# Substitutions in a minibinder against an MmcQ/YjbR family protein

The target was a bacterial MmcQ/YjbR family DNA-binding protein.

Target sequence: MTDDPLPRLRRICLALPESTEKEAWGDPTFRVRDKIFAMMKYGDGRISMWCKAPPGVQSILVGADPKRFFVPPYVGHKGWIGVRLDITIDWDEVATHAQESYRMTAPRRRRARLDHTQPTTRTGADSARTQTKGKIR

Starting binder: FPENYSPEMKKFLEIAVKMLKGDLNDSNFQGALLIIADDLKENLDAYRAGKYKSPEDFVEAVRKM

The predicted pose of the binder on its target:
Amino acid sequence: MTDDPLPRLRRICLALPESTEKEAWGDPTFRVRDKIFAMMKYGDGRISMWCKAPPGVQSILVGADPKRFFVPPYVGHKGWIGVRLDITIDWDEVATHAQESYRMTAPRRRRARLDHTQPTTRTGADSARTQTKGKIR
Amino acid sequence: FPENYSPEMKKFLEIAVKMLKGDLNDSNFQGALLIIADDLKENLDAYRAGKYKSPEDFVEAVRKM
């Protein structure tokens, strides 16, 4: 069994659609459309993954299992979690957290349809929904 | 600096000044800066796309980051 979790974390993160890896200040970061959804963190005598968590999930995870989950420094109020990768690891669980962070980060196909809709309302004249009087439906 | 920023943002800005001056090199702060930079860019893109009713609404969103 290897001690280095990075190869396994790469496999998990890079299997996600359009994901990429970019090193930032020596730390691996995993991104979709250049937005970070997970990063490997070393230091403080431990190894961890930082990732986004849905609203309210941070406090639940850290409260239920503080040995495995922690609040990353400086960004705790933003709902990110730290997941220890230097203790017994449940890799299916790690994958679940990475995938949830990815879902919160990745754009959706609805963007193309919204662009079509937005051009009809991109002028200030149409932003007031004054056109909702339509008998269109 | 601004008195109406949250305590977390004030602390973050103090550390950012120290790093810019070269007084601190903190790997955890570097990770946090990347996260905050992404969030700031997202707010800026939303503002440029007209998603905020006023500049004051945008500033308030940034203050709460």

All structures and binding outcomes here are computational predictions, and none has been measured.

## Round 1: Leu34Tyr

Leu34Tyr, in the binder's second helix, lowered computed binding. The leucine had rested against the target's Ala24, Trp25 and Ile36, whereas the tyrosine variant could not be placed reliably. A rigid ring may fit poorly there. The starting design remained the template, the best design so far.

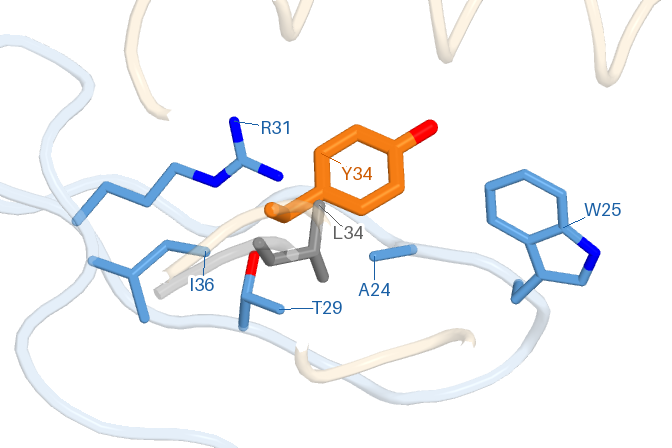
Leu34Tyr near target Ala24, Trp25 and Ile36, with the old side chain gray, the new one orange and target residues blue. In every panel, a dashed line is a polar contact in that particular model; only those that persist from model to model count as bonds in the text.

## Round 2: Gln30Arg

Gln30Arg, also in helix 2, gave a far better predicted binder and became the template. Both side chains lay against target Trp25, but arginine's flat, charged end may suit an aromatic ring better. The binder's Phe1 and Pro2 also gained contact with Trp25, and Pro2 with target Ala24, while some contacts with target Tyr74 and His77 were lost.

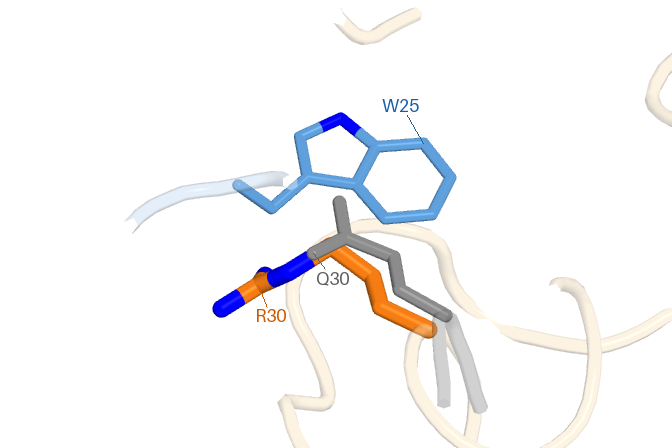
Gln30Arg beside target Trp25.

## Round 3: Leu33Phe

Leu33Phe was strongly disfavored by the calculation and was dropped. This helix 2 position still touched target Trp25, but the binder shifted, its first two residues lost their contacts, and its Arg30 approached the like-charged target Lys41. The larger ring probably could not fit the earlier arrangement.

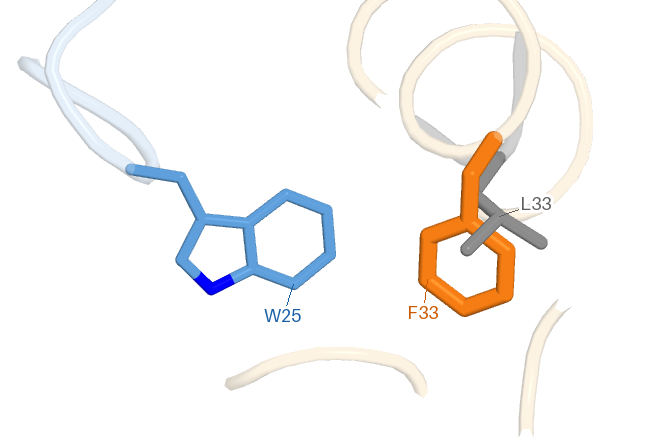
Leu33Phe beside target Trp25.

## Round 4: Leu34Trp

With Leu34Trp, computed binding fell sharply, so leucine stayed. Tryptophan kept the contacts with target Ala24, Trp25 and Ile36, but exchanged Met39 for Thr29. The binder's Pro2 and Asp38 each lost a contact too. Together with the tyrosine result, this suggested a site shaped for a compact aliphatic side chain.

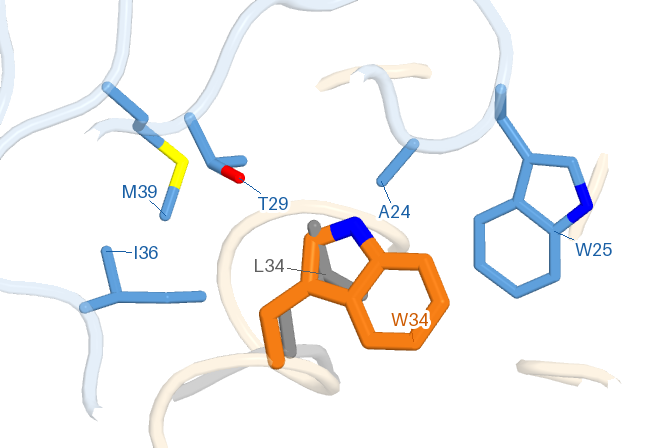
Leu34Trp among target Ala24, Trp25, Thr29, Ile36 and Met39.

## Round 5: Phe1Met

Phe1Met, at the binder's N-terminus, was predicted to be very harmful and was discarded. Phenylalanine had leaned on target Trp25, while methionine found no lasting partner, and neighboring Pro2 left target Ala24. Contact between aromatic rings may help hold this loop in place.

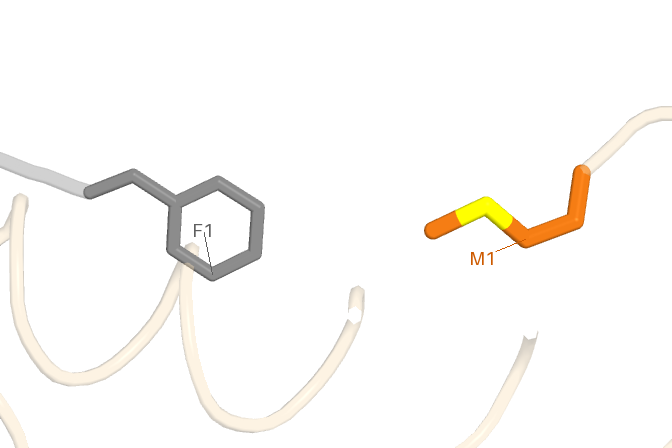
Phe1Met, with the old binder laid onto the new pose and no target residue close enough to draw.

## Round 6: Ala32Ser

Ala32Ser, in helix 2, made a much poorer predicted binder, leaving the template unchanged. Serine retained alanine's contact with target Tyr74 and added a hydrogen bond to the backbone of Pro73, but binder Pro2 and Leu34 each lost a contact. The new bond may not have repaid the cost of burying a polar group.

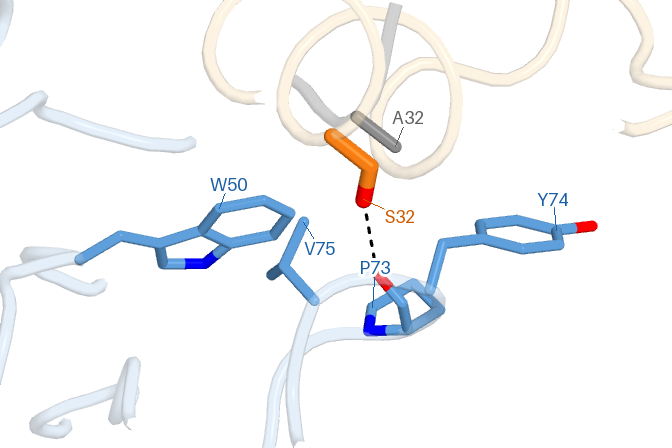
Ala32Ser near target Trp50, Pro73, Tyr74 and Val75.

## Round 7: Ile35Tyr

Ile35Tyr was expected to hurt binding greatly and was not kept. From helix 2, isoleucine had nestled among target Met39, Trp50, Val75 and Trp80. Tyrosine traded Val75 for target Ile36 and hydrogen-bonded to the Trp50 backbone. This hydrophobic pocket seemed to prefer a shorter, branched side chain.

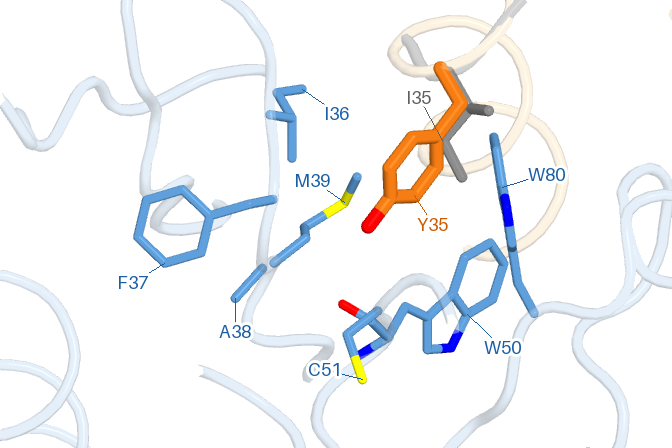
Ile35Tyr among target Ile36, Met39, Trp50 and Trp80.

## Round 8: Gly31Thr

Gly31Thr sent computed binding far down, and glycine was retained. This helix 2 position had only grazed target Met39, Lys41 and Trp50. Threonine pressed against them, and binder Ser27 lost its backbone hydrogen bond to target Lys41. Although new hydrogen bonds formed elsewhere, a side chain here may have disturbed the helix's close approach.

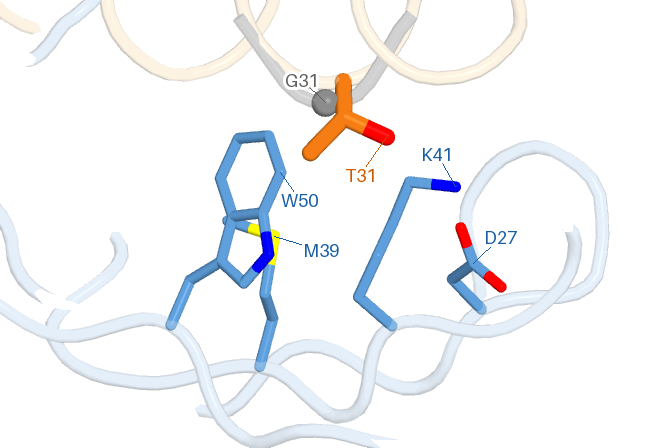
Gly31Thr facing target Asp27, Met39, Lys41 and Trp50.

## Round 9: Asp39Asn

Asp39Asn, in helix 2, was disfavored by the calculation and set aside. Aspartate had formed salt bridges with target Lys35 and Lys78, whereas asparagine made no persistent contact. Since the two are similar in size, the lost negative charge was the likely cause.

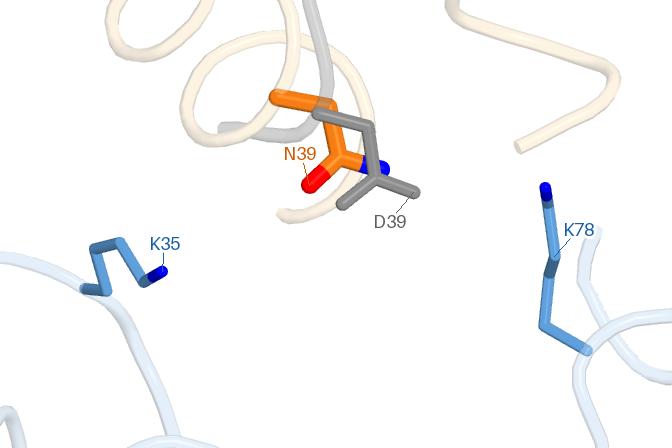
Asp39Asn near target Lys35 and Lys78.

## Round 10: Phe1Tyr + Pro2Ile + Leu34Lys

Phe1Tyr + Pro2Ile + Leu34Lys produced a far poorer predicted binder, and none was carried forward. All three original residues had touched target Trp25, and the variant had no dependable binding geometry. Placing lysine's charge on a hydrophobic patch was a plausible problem, but its effect could not be separated from the loop changes.

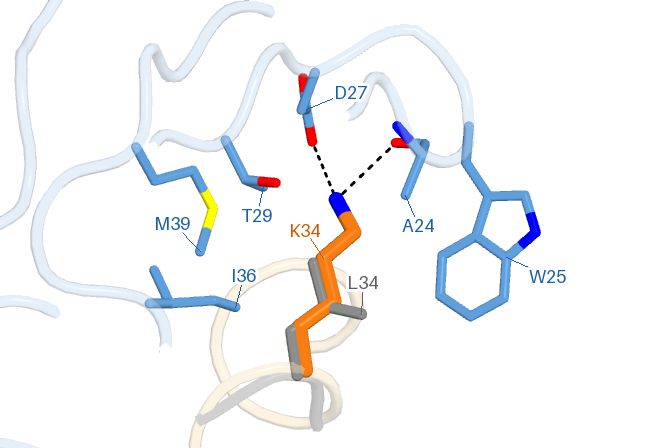
Leu34Lys near target Ala24, Trp25, Ile36 and Met39.

## Round 11: Asn28Asp

Asn28Asp, early in helix 2, was predicted to be very harmful and was rejected. Aspartate preserved the contacts with target Trp50 and Pro73, adding a salt bridge to Arg46 and a backbone hydrogen bond to Asp44. However, its charge also sat close to that of Asp44, and repulsion may have outweighed the gains.

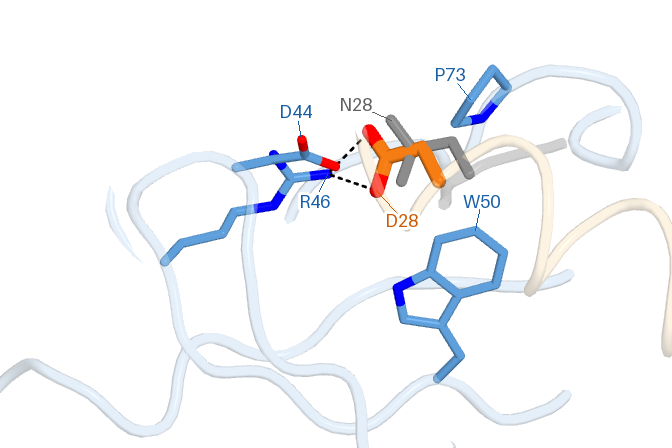
Asn28Asp among target Asp44, Arg46, Trp50 and Pro73.

## Round 12: Met65Arg

Met65Arg, at the binder's C-terminus, raised computed binding and joined Gln30Arg in the template. Methionine had merely brushed target His77 and Lys78, while arginine hydrogen-bonded to Lys78 through its backbone. Elsewhere, binder Leu24 reached target Trp25, and binder Lys41 paired with target Asp34. These contacts did not reveal a role for the arginine side chain itself.

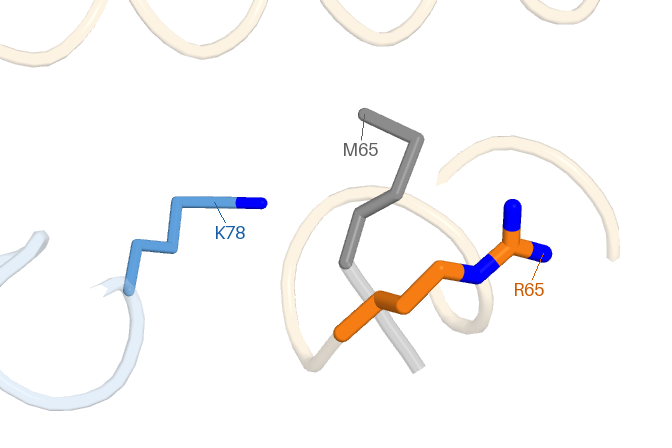
Met65Arg beside target Lys78.

## Round 13: Lys10Gln + Asn28Ser + Arg63Tyr

Lys10Gln + Asn28Ser + Arg63Tyr was favored by the calculation, and all three entered the template. Position 10, in helix 1, had no stable target contact before or after. Ser28 kept asparagine's contacts with target Trp50 and Pro73, while adjacent Ser27 gained a hydrogen bond to the backbone of target Tyr42.

In helix 3, Tyr63 retained arginine's backbone hydrogen bond to target His77. It also lay against target Tyr74 and His77 and added hydrogen bonds with Lys78 and the Tyr74 backbone. That broader contact may have contributed, but no substitution was tested alone.

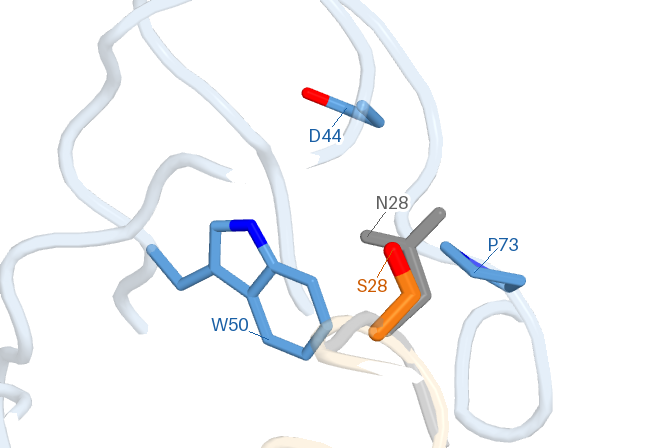
Asn28Ser near target Asp44, Trp50 and Pro73.

## Round 14: Arg30Gln

Arg30Gln, a return to the starting residue, cut computed binding steeply, so arginine stayed. With arginine no longer lying against target Trp25, the binder could not be positioned with confidence. This agreed with round 2 and suggested that the later gains still depended on Arg30.

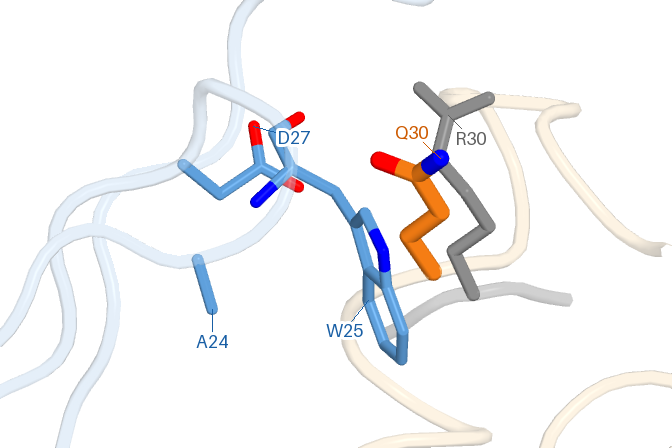
Arg30Gln near target Ala24, Trp25 and Asp27.

## Round 15: Glu3Tyr + Ser27Val + Gly31Tyr

Glu3Tyr + Ser27Val + Gly31Tyr was expected to hurt binding and was not adopted. In the N-terminal loop, Tyr3 replaced salt bridges to target Lys22 and Arg31 with surface contacts and hydrogen bonds. Val27 touched target Lys41 but lost serine's hydrogen bonds to it and to Tyr42. Tyr31 reached well beyond glycine, hydrogen-bonding to target Asp27 and the Met40 backbone. Lost polar pairings or crowding could explain the decline, though the three effects were not separable.

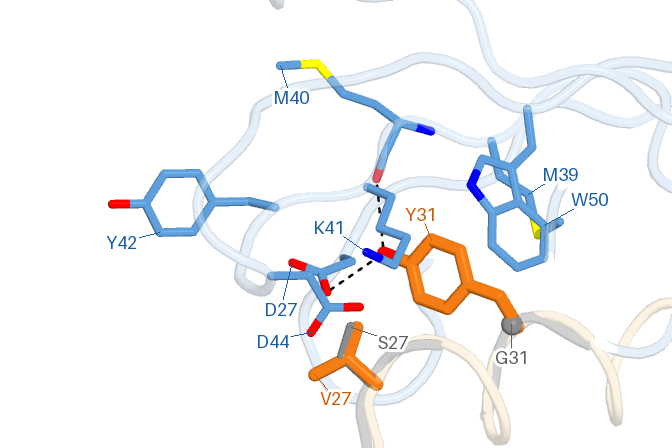
Gly31Tyr and Ser27Val near target Asp27, Met40, Lys41, Tyr42 and Trp50.

## Round 16: Ala32Gln + Ile35Tyr + Lys64His

Ala32Gln + Ile35Tyr + Lys64His was heavily disfavored by the calculation, and the template stood. Ala32 had met target Tyr74, Ile35 had occupied the hydrophobic pocket, and Lys64 in helix 3 had skimmed target His77. No trustworthy placement emerged for the variant. Ile35Tyr had already fared badly alone, but the other substitutions may have added to the loss.

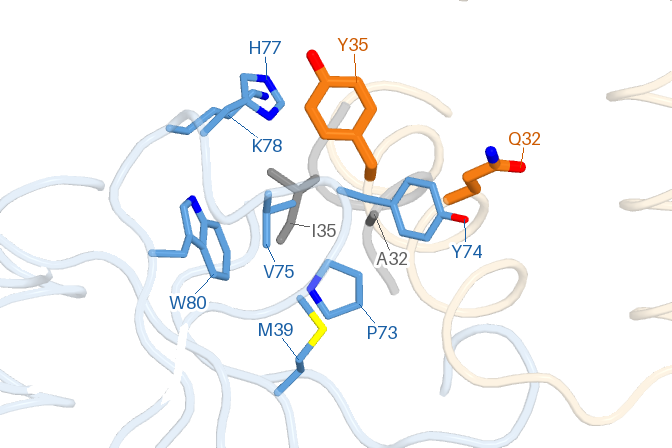
Ile35Tyr and Ala32Gln near target Met39, Tyr74, Val75 and Trp80.

## The final design

The best design came from round 13 and carried Lys10Gln + Asn28Ser + Gln30Arg + Arg63Tyr + Met65Arg. It was a far better predicted binder than the start, with a confidently modelled interface.

Final sequence: FPENYSPEMQKFLEIAVKMLKGDLNDSSFRGALLIIADDLKENLDAYRAGKYKSPEDFVEAVYKR

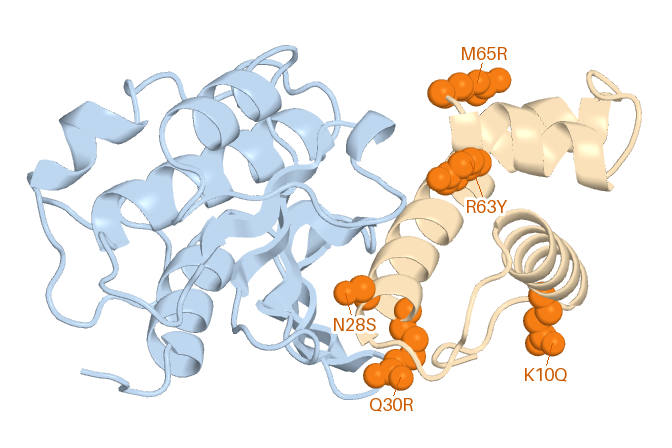
The final complex, with the target pale blue, the binder pale orange and side chains that differ from the start as orange spheres.

## What this target wants from a binder

The predictions favored surrounding target Trp25 with the binder's Phe1, Pro2, Arg30, Leu33 and Leu34, with the clearest gain coming from arginine at 30. Along helix 2, they preferred glycine at 31, alanine at 32, and isoleucine at 35 for the pocket formed by target Met39, Trp50, Val75 and Trp80.

Around this core, they favored a negative charge at binder position 39 facing target Lys78, a neutral residue at 28 near target Asp44, and arginine at 65. Binder Tyr63 against target Tyr74 and His77, along with the polar contacts of binder Glu3 and Ser27, had support only from combined substitutions.

The calculations argued against aromatic replacements at binder positions 33 to 35, larger or polar side chains at 31 and 32, and aspartate at 28. An added hydrogen bond or salt bridge was often not enough to raise predicted binding when the side chain's size or charge suited its surroundings poorly.